# Editing a minibinder against a Closterium FAS1 protein

The target was a FAS1 domain-containing protein, possibly a single domain of it, from the Closterium peracerosum-strigosum-littorale complex.

Target sequence: MALKNVSGRIMFSLLAFFTVCFSFRTASADATEAIALVQQIKHPFLSTFSQIFSKFVQSESELFSEPSTLLVPSNIGFEQIQWDAFTEDQQRRIFRLHVLQGRWELSDLLNAQPGSNFTTRDNGRLVTKVKKDRECYFQTYPPMKIPAPLNIPAAASTDRLIAHGVTFVFLPPNFLACPASEEICDK

Starting 63-residue binder: MLVSKAMAEFARKYEGNKEATFDELWEKFLDYLEENGLATDDEEYLYLIRSLFKAVYHWQIRN

This is the structural model for those sequences.
Amino acid sequence: MALKNVSGRIMFSLLAFFTVCFSFRTASADATEAIALVQQIKHPFLSTFSQIFSKFVQSESELFSEPSTLLVPSNIGFEQIQWDAFTEDQQRRIFRLHVLQGRWELSDLLNAQPGSNFTTRDNGRLVTKVKKDRECYFQTYPPMKIPAPLNIPAAASTDRLIAHGVTFVFLPPNFLACPASEEICDK
Amino acid sequence: MLVSKAMAEFARKYEGNKEATFDELWEKFLDYLEENGLATDDEEYLYLIRSLFKAVYHWQIRN
Repeated sequence: MALKNVSGRIMFSLLAFFTVCFSFRTASADATEAIALVQQIKHPFLSTFSQIFSKFVQSESELFSEPSTLLVPSNIGFEQIQWDAFTEDQQRRIFRLHVLQGRWELSDLLNAQPGSNFTTRDNGRLVTKVKKDRECYFQTYPPMKIPAPLNIPAAASTDRLIAHGVTFVFLPPNFLACPASEEICDK
Repeated sequence: MLVSKAMAEFARKYEGNKEATFDELWEKFLDYLEENGLATDDEEYLYLIRSLFKAVYHWQIRN
């Protein structure tokens, strides 16, 4: 499902507002392409990320100045963490961790050797391809107990950007997903 | 109850089982969901929970 509610329209209004209130610049064009990418994501179970995206897209437009790949965590993945317990700075780091340098088509990801590293825009932190049973997964460092399946490939595409759905939310080191629970939150 | 919580509970029950196949445990998990009022006909959602269950099978149940 694309953004069909007020928050989607607010995002469009904010972009138009920036264009009018500020000198039109390359950063505004980068944000426009990134917004267009996310608006193409129609899968109903990637909707939580779209809301989060709107919070950071303007302040993080530089992430999209170069060709990039967006690994979109699923709504199921967000069930595994207490997103609102993170500070805004922590949320921003998590957001950056889901943006890979380079525009990686599904075929590029499938053809990459297991163990291949992909550089994220969270200070160059890596995610690693894992292969099991001919399925593609992504692992972080330090490793998640269960690496994230690549399960909604090519969810959206523009000239410089591409989005793929992954099950879990990646977390930087020492972030607590669920302080008092097992690996899957019960809250 | 969330499907992810149900999956965690199911996985703990079967943790360490190297004998059962994926298809066998997937069918049992679907039965478990039905027993807990969590069954769904939404094919897109089922695809996602099956993808997650496969990861749980490989890294938690068989481990």

The target's site combined nonpolar residues, including F45, I76, I146 and F168, with charged ones such as E79, K132 and E135. Binder helix 3 lay across it, with helix 1 near target E79. All structures and effects here were model predictions, untested by experiment.

Each mutant was made from the best design so far, the incumbent, and compared with it. Edited positions always belong to the binder.

## 1. Y45->L/H58->F

Y45 had rested on target F45 and I76, and H58 on target K132. Relative to the incumbent, the edits weakened the predicted interaction. In a different pose, L45 touched only target F45, and F58 had no steady partner. Lost reach at 45 or lost polarity at 58 may have mattered.

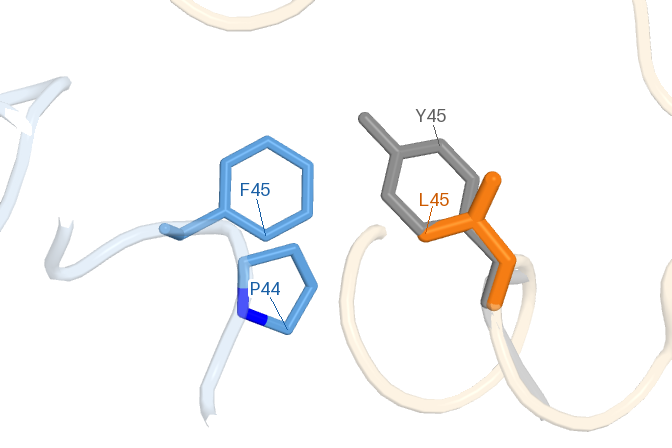
Y45->L near target P44 and F45, with the old binder laid onto the new pose, the old side chain gray, the new orange and target residues blue. Each close-up shows one of several predicted models, with close polar atoms joined by dashes; some don't hold up in repeat predictions, and the text doesn't count them.

## 2. L52->M/V56->L

L52 had contacted target T167 and F168, and V56 target I146. Predicted binding worsened. The pose shifted, moving M52 to target F45, I76 and N151, and L56 to F168. Binder L2 and S4 lost target E79, suggesting that even conservative swaps could disturb distant contacts.

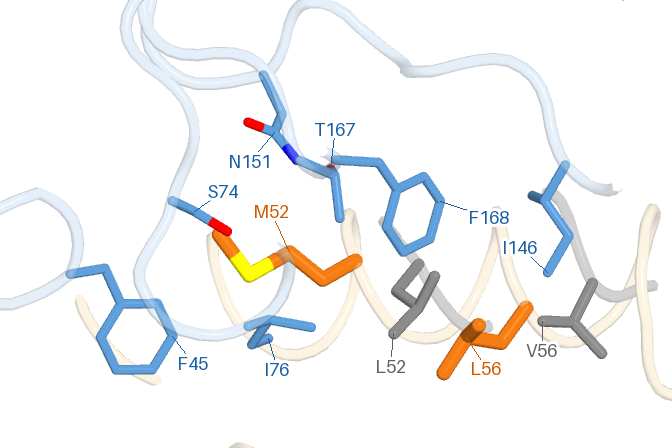
L52->M/V56->L with target F45, I76, I146, N151, T167 and F168.

## 3. L48->F/A55->Y

L48 had sat against target H43, F45 and I152, and A55 against target P149. Computed affinity was far lower than the incumbent's. No reliable pose emerged; one or both rings probably lacked room.

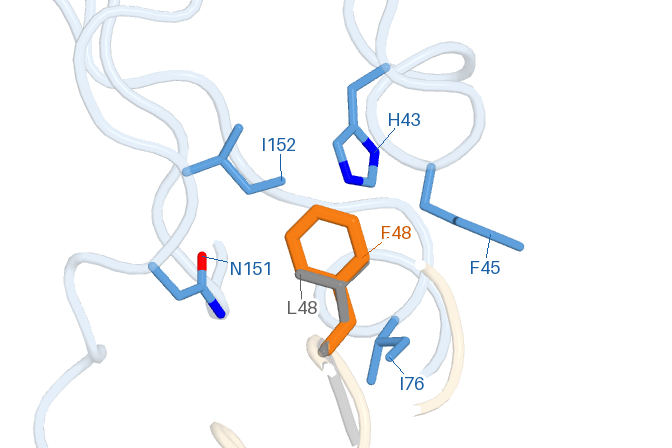
L48->F near target H43, F45 and I152, with the mutant laid onto the earlier pose.

## 4. A8->K/K54->R

A8 had no regular partner, while K54 formed a salt bridge with target E135. As a result of the edits, predicted affinity increased, and this mutant became the incumbent. K8 hydrogen-bonded to target Q80, whereas R54 only grazed target E135 and Y137. Lysine's longer reach plausibly helped, though neither edit was tried alone.

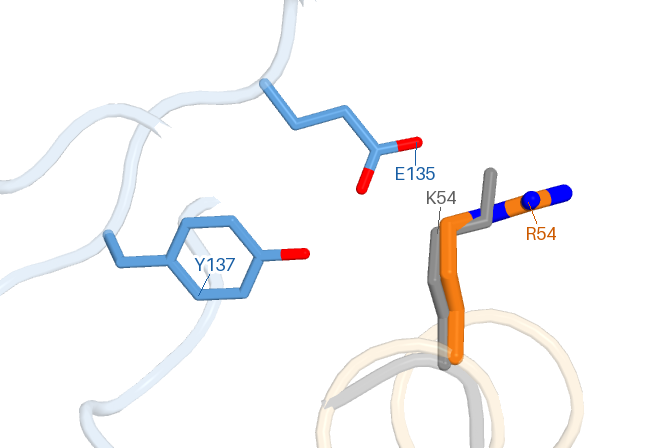
K54->R beside target E135 and Y137.

## 5. E15->K/Y45->K

E15 had made no lasting contact; Y45 had covered target F45 and I76. This binder was a far weaker predicted hit than the incumbent, with no dependable pose. Lysine at 45 may have suited that nonpolar patch poorly, while lysine at 15 may have repelled target K145.

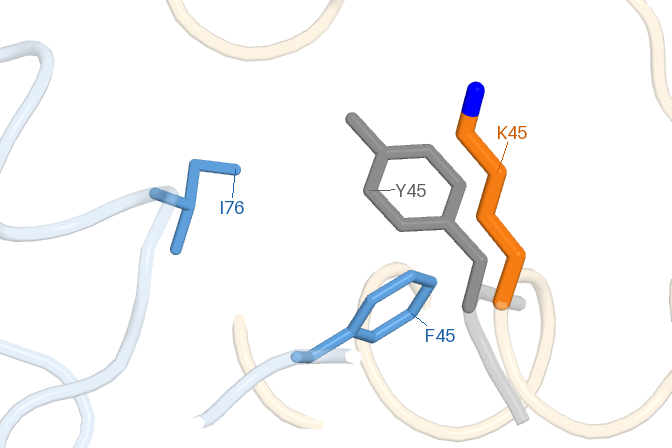
Y45->K beside target F45 and I76.

## 6. K5->Q/L52->S

K5 had lacked a stable contact, and L52 had leaned on target T167 and F168. Upon editing, the complex was predicted to form more readily, and both edits were carried forward. Q5 touched target I184, S52 hydrogen-bonded to target T167, and binder S4 gained a backbone hydrogen bond to target E79. Any of these might have contributed.

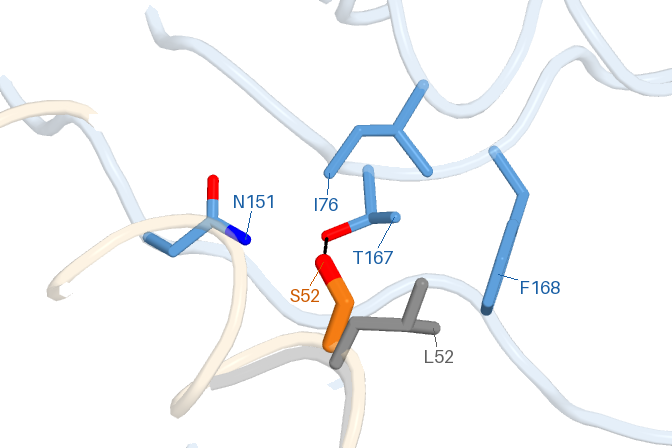
L52->S among target I76, N151, T167 and F168.

## 7. L48->N/W59->L

L48 now lay against target F45, S74 and I76, while W59 spanned target V130, K132, Y137, I146 and P147. The edits made the modelled interaction far weaker than the incumbent's. No convincing pose remained, perhaps because both removed nonpolar surface from helix 3.

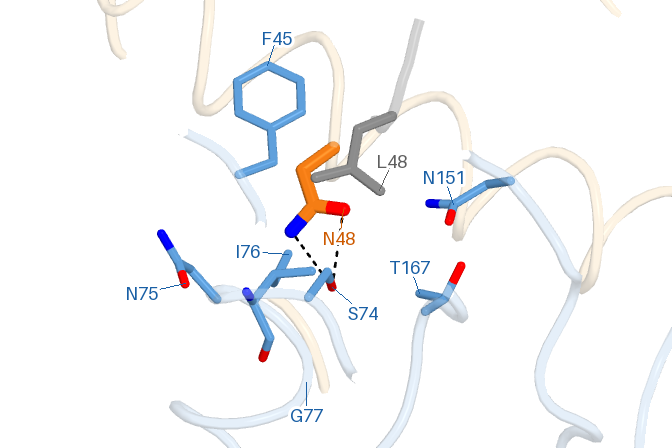
L48->N near target F45, S74 and I76.

## 8. H58->E/W59->L

H58 had touched target K132 and hydrogen-bonded to D133, next to the broad W59 contact. Predicted binding worsened sharply. E58 found a salt bridge with target K131, but L59 retained only target Y137 and P147. Leucine probably could not replace tryptophan's wide ring, although E58 also gave up the histidine's contacts.

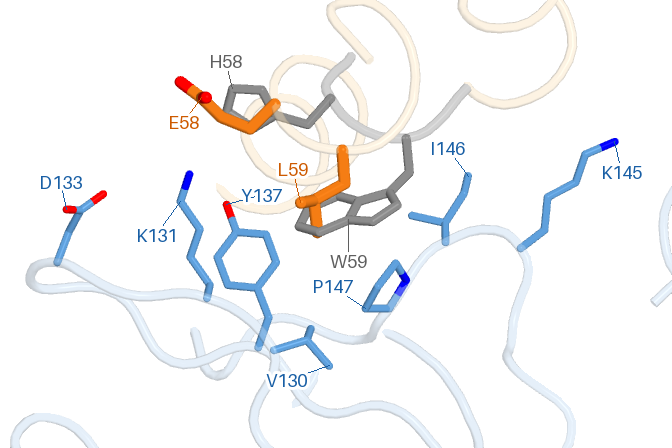
H58->E/W59->L with target K131, D133, Y137, I146 and P147.

## 9. V56->K/H58->I

V56 had rested on target I146, and H58 had engaged target K132 and D133. Computed affinity was far lower than the incumbent's. K56 still reached target I146, but I58 merely brushed target K131, E135 and Y137. Isoleucine's side chain cannot hydrogen-bond, and a charge beside I146 may have added to the cost.

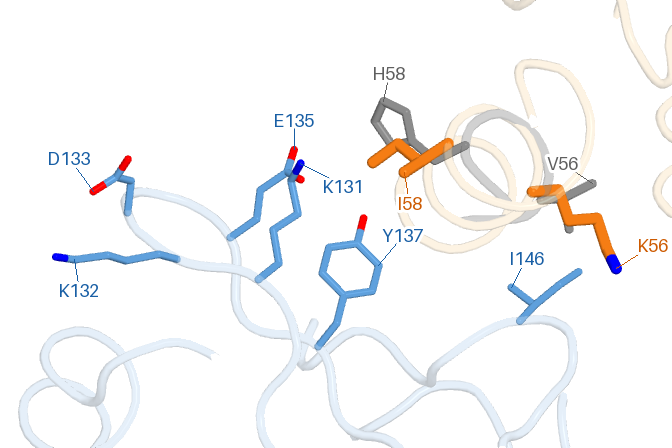
V56->K/H58->I with target K131, K132, D133, E135, Y137 and I146.

## 10. S4->R/S52->Y

S4 had hydrogen-bonded to target E79 and touched Q80; S52 had bonded to target T167. After these edits, predicted affinity held, and the incumbent stayed. R4 bonded to the backbone of target E79, while Y52 contacted target I76, T167 and F168. This extra packing may have offset losses, including binder R54's salt bridge with target E135, present in the incumbent.

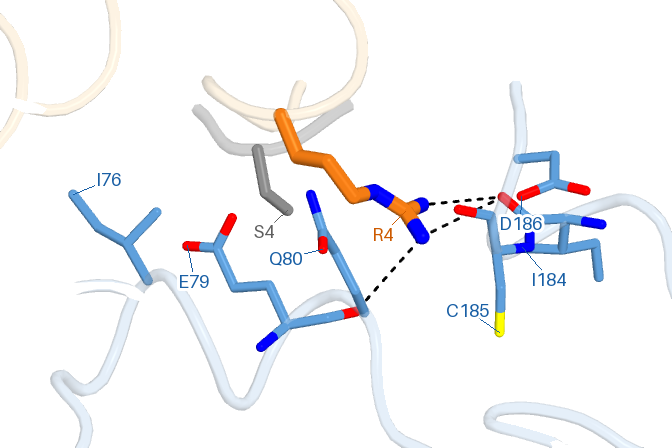
S4->R beside target I76, E79 and Q80.

## 11. S52->F/H58->N

S52 had hydrogen-bonded to target T167, and H58 to target D133. The binder was a comparable predicted hit and was not kept. F52 covered target I76, T167 and F168, while N58 hydrogen-bonded to target K132 and Y137. Position 52 evidently had room for a ring, and asparagine seemed an adequate polar substitute at 58.

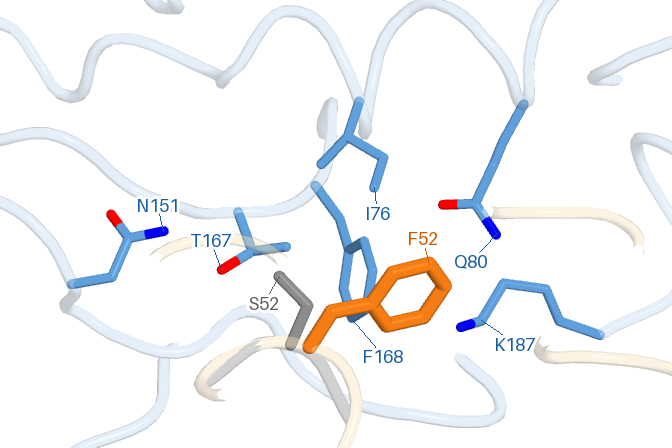
S52->F among target I76, N151, T167 and F168.

## 12. E44->F/S51->Q

E44 had touched target H43, and S51 had hydrogen-bonded to target N151. Upon editing, the complex was expected to form less readily. F44 spread over target H43, F45 and L46, but Q51 only skimmed target P149 and T167, and binder S52 lost its T167 bond. Glutamine may have been too long to preserve these short polar links.

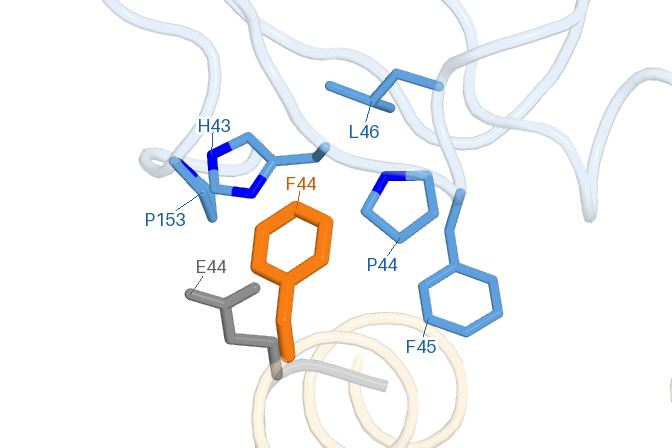
E44->F beside target H43, F45 and L46.

## 13. K8->N/H58->N

K8 had lain against target Q80 and C185; H58 had engaged target K132 and D133. The edits left the predicted interaction neither stronger nor weaker, so the incumbent remained. N8 hydrogen-bonded to target Q80, and N58 again to target K132 and Y137. Hydrogen bonding, rather than charge, appeared sufficient at both positions.

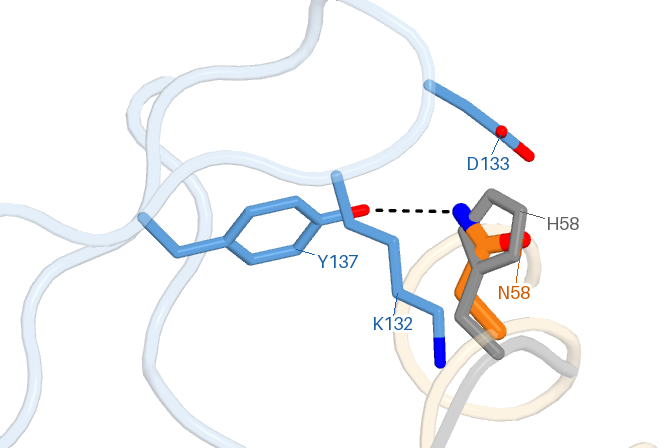
H58->N with target K132, D133 and Y137.

## 14. L2->T/S4->G

L2 had touched target E79, which S4 held through side-chain and backbone hydrogen bonds. Predicted binding improved greatly, making this mutant the incumbent. T2 kept the contact, and G4's backbone bonded to target E79 and Q80. Binder K8 bonded to the backbone of target Q80, and binder E15 formed a salt bridge with target K145. Smaller residues may have let helix 1 settle closer.

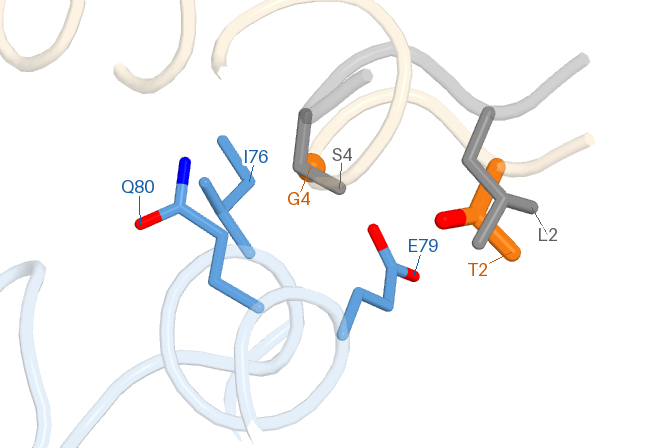
L2->T/S4->G beside target I76, E79 and Q80.

## 15. M7->L/E15->D

M7 had contacted target I76, and E15 had paired with target K145. Computed affinity was similar, and the incumbent stood. L7 moved to target F168, while D15 kept the salt bridge. Preserving nonpolar character at 7 and negative charge at 15 apparently sufficed.

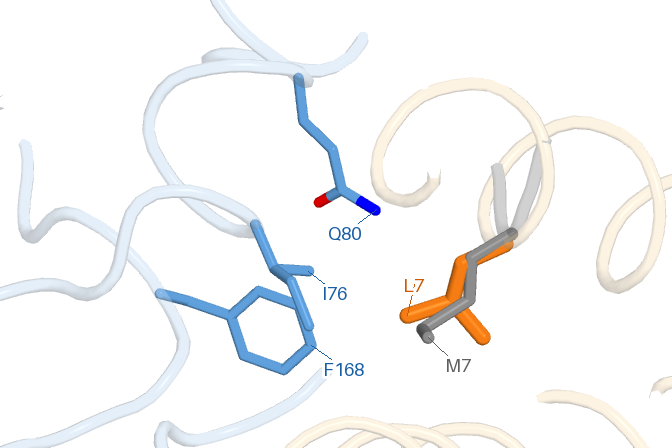
M7->L near target I76, Q80 and F168.

## 16. T2->L/S52->A

T2 had touched target E79, and S52 had hydrogen-bonded to target T167. As a result of the edits, predicted affinity decreased. L2 still met target E79, while A52 touched target F168 instead. Alanine offered neither serine's hydroxyl nor a ring's broad packing, though restoring leucine at 2 may also have hurt.

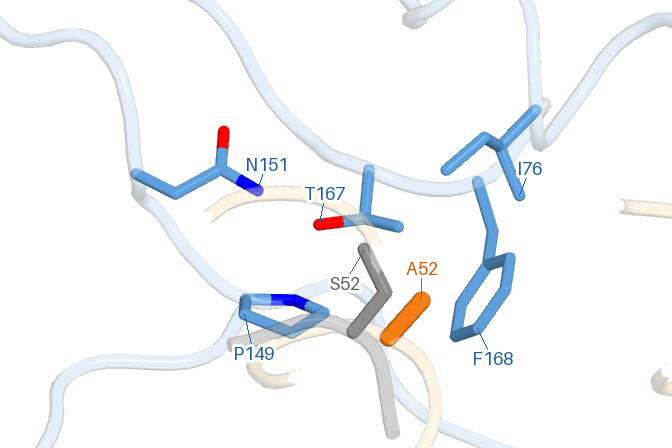
S52->A near target N151, T167 and F168.

## The resulting design

Mutant 14 was the overall best, carrying L2->T/S4->G/K5->Q/A8->K/L52->S/K54->R. Its interface was modelled with confidence, and its predicted binding far exceeded the starting design's.

Final sequence: MTVGQAMKEFARKYEGNKEATFDELWEKFLDYLEENGLATDDEEYLYLIRSSFRAVYHWQIRN

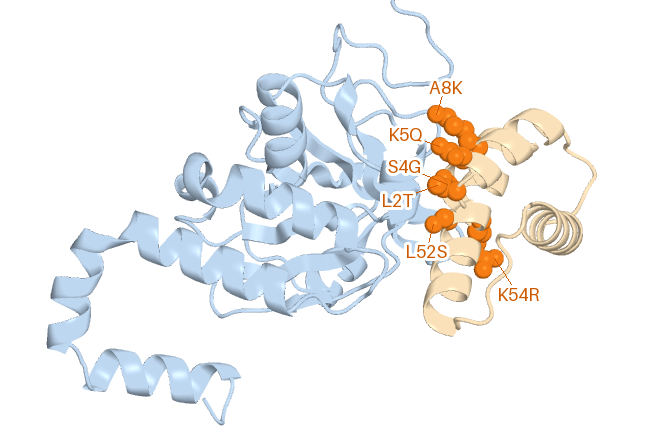
The final complex, with the target pale blue, the binder pale orange and side chains differing from the start as orange spheres.

## What this target wants

Because edits came in pairs, individual preferences were inferred. The predictions favored keeping helix 3's nonpolar contacts: Y45 on target F45 and I76, L48 near I76 and I152, small A55 against P149, V56 on I146, and broad W59 across K132, Y137, I146 and P147.

They also favored hydrogen-bonding side chains: S51 for target N151, histidine or asparagine at 58 near target K132, and serine at 52 for target T167, where aromatic rings were tolerated too. Near the binder's N terminus, they favored small T2 and G4 against target E79, with lysine or asparagine at 8 reaching Q80. An acid at 15 complemented target K145, and a basic residue at 54 complemented target E135.

The predictions argued against mutants with rings at 48 and 55, asparagine at 48, lysine at 45 or 56, leucine at 59, or a nonpolar or acidic residue at 58.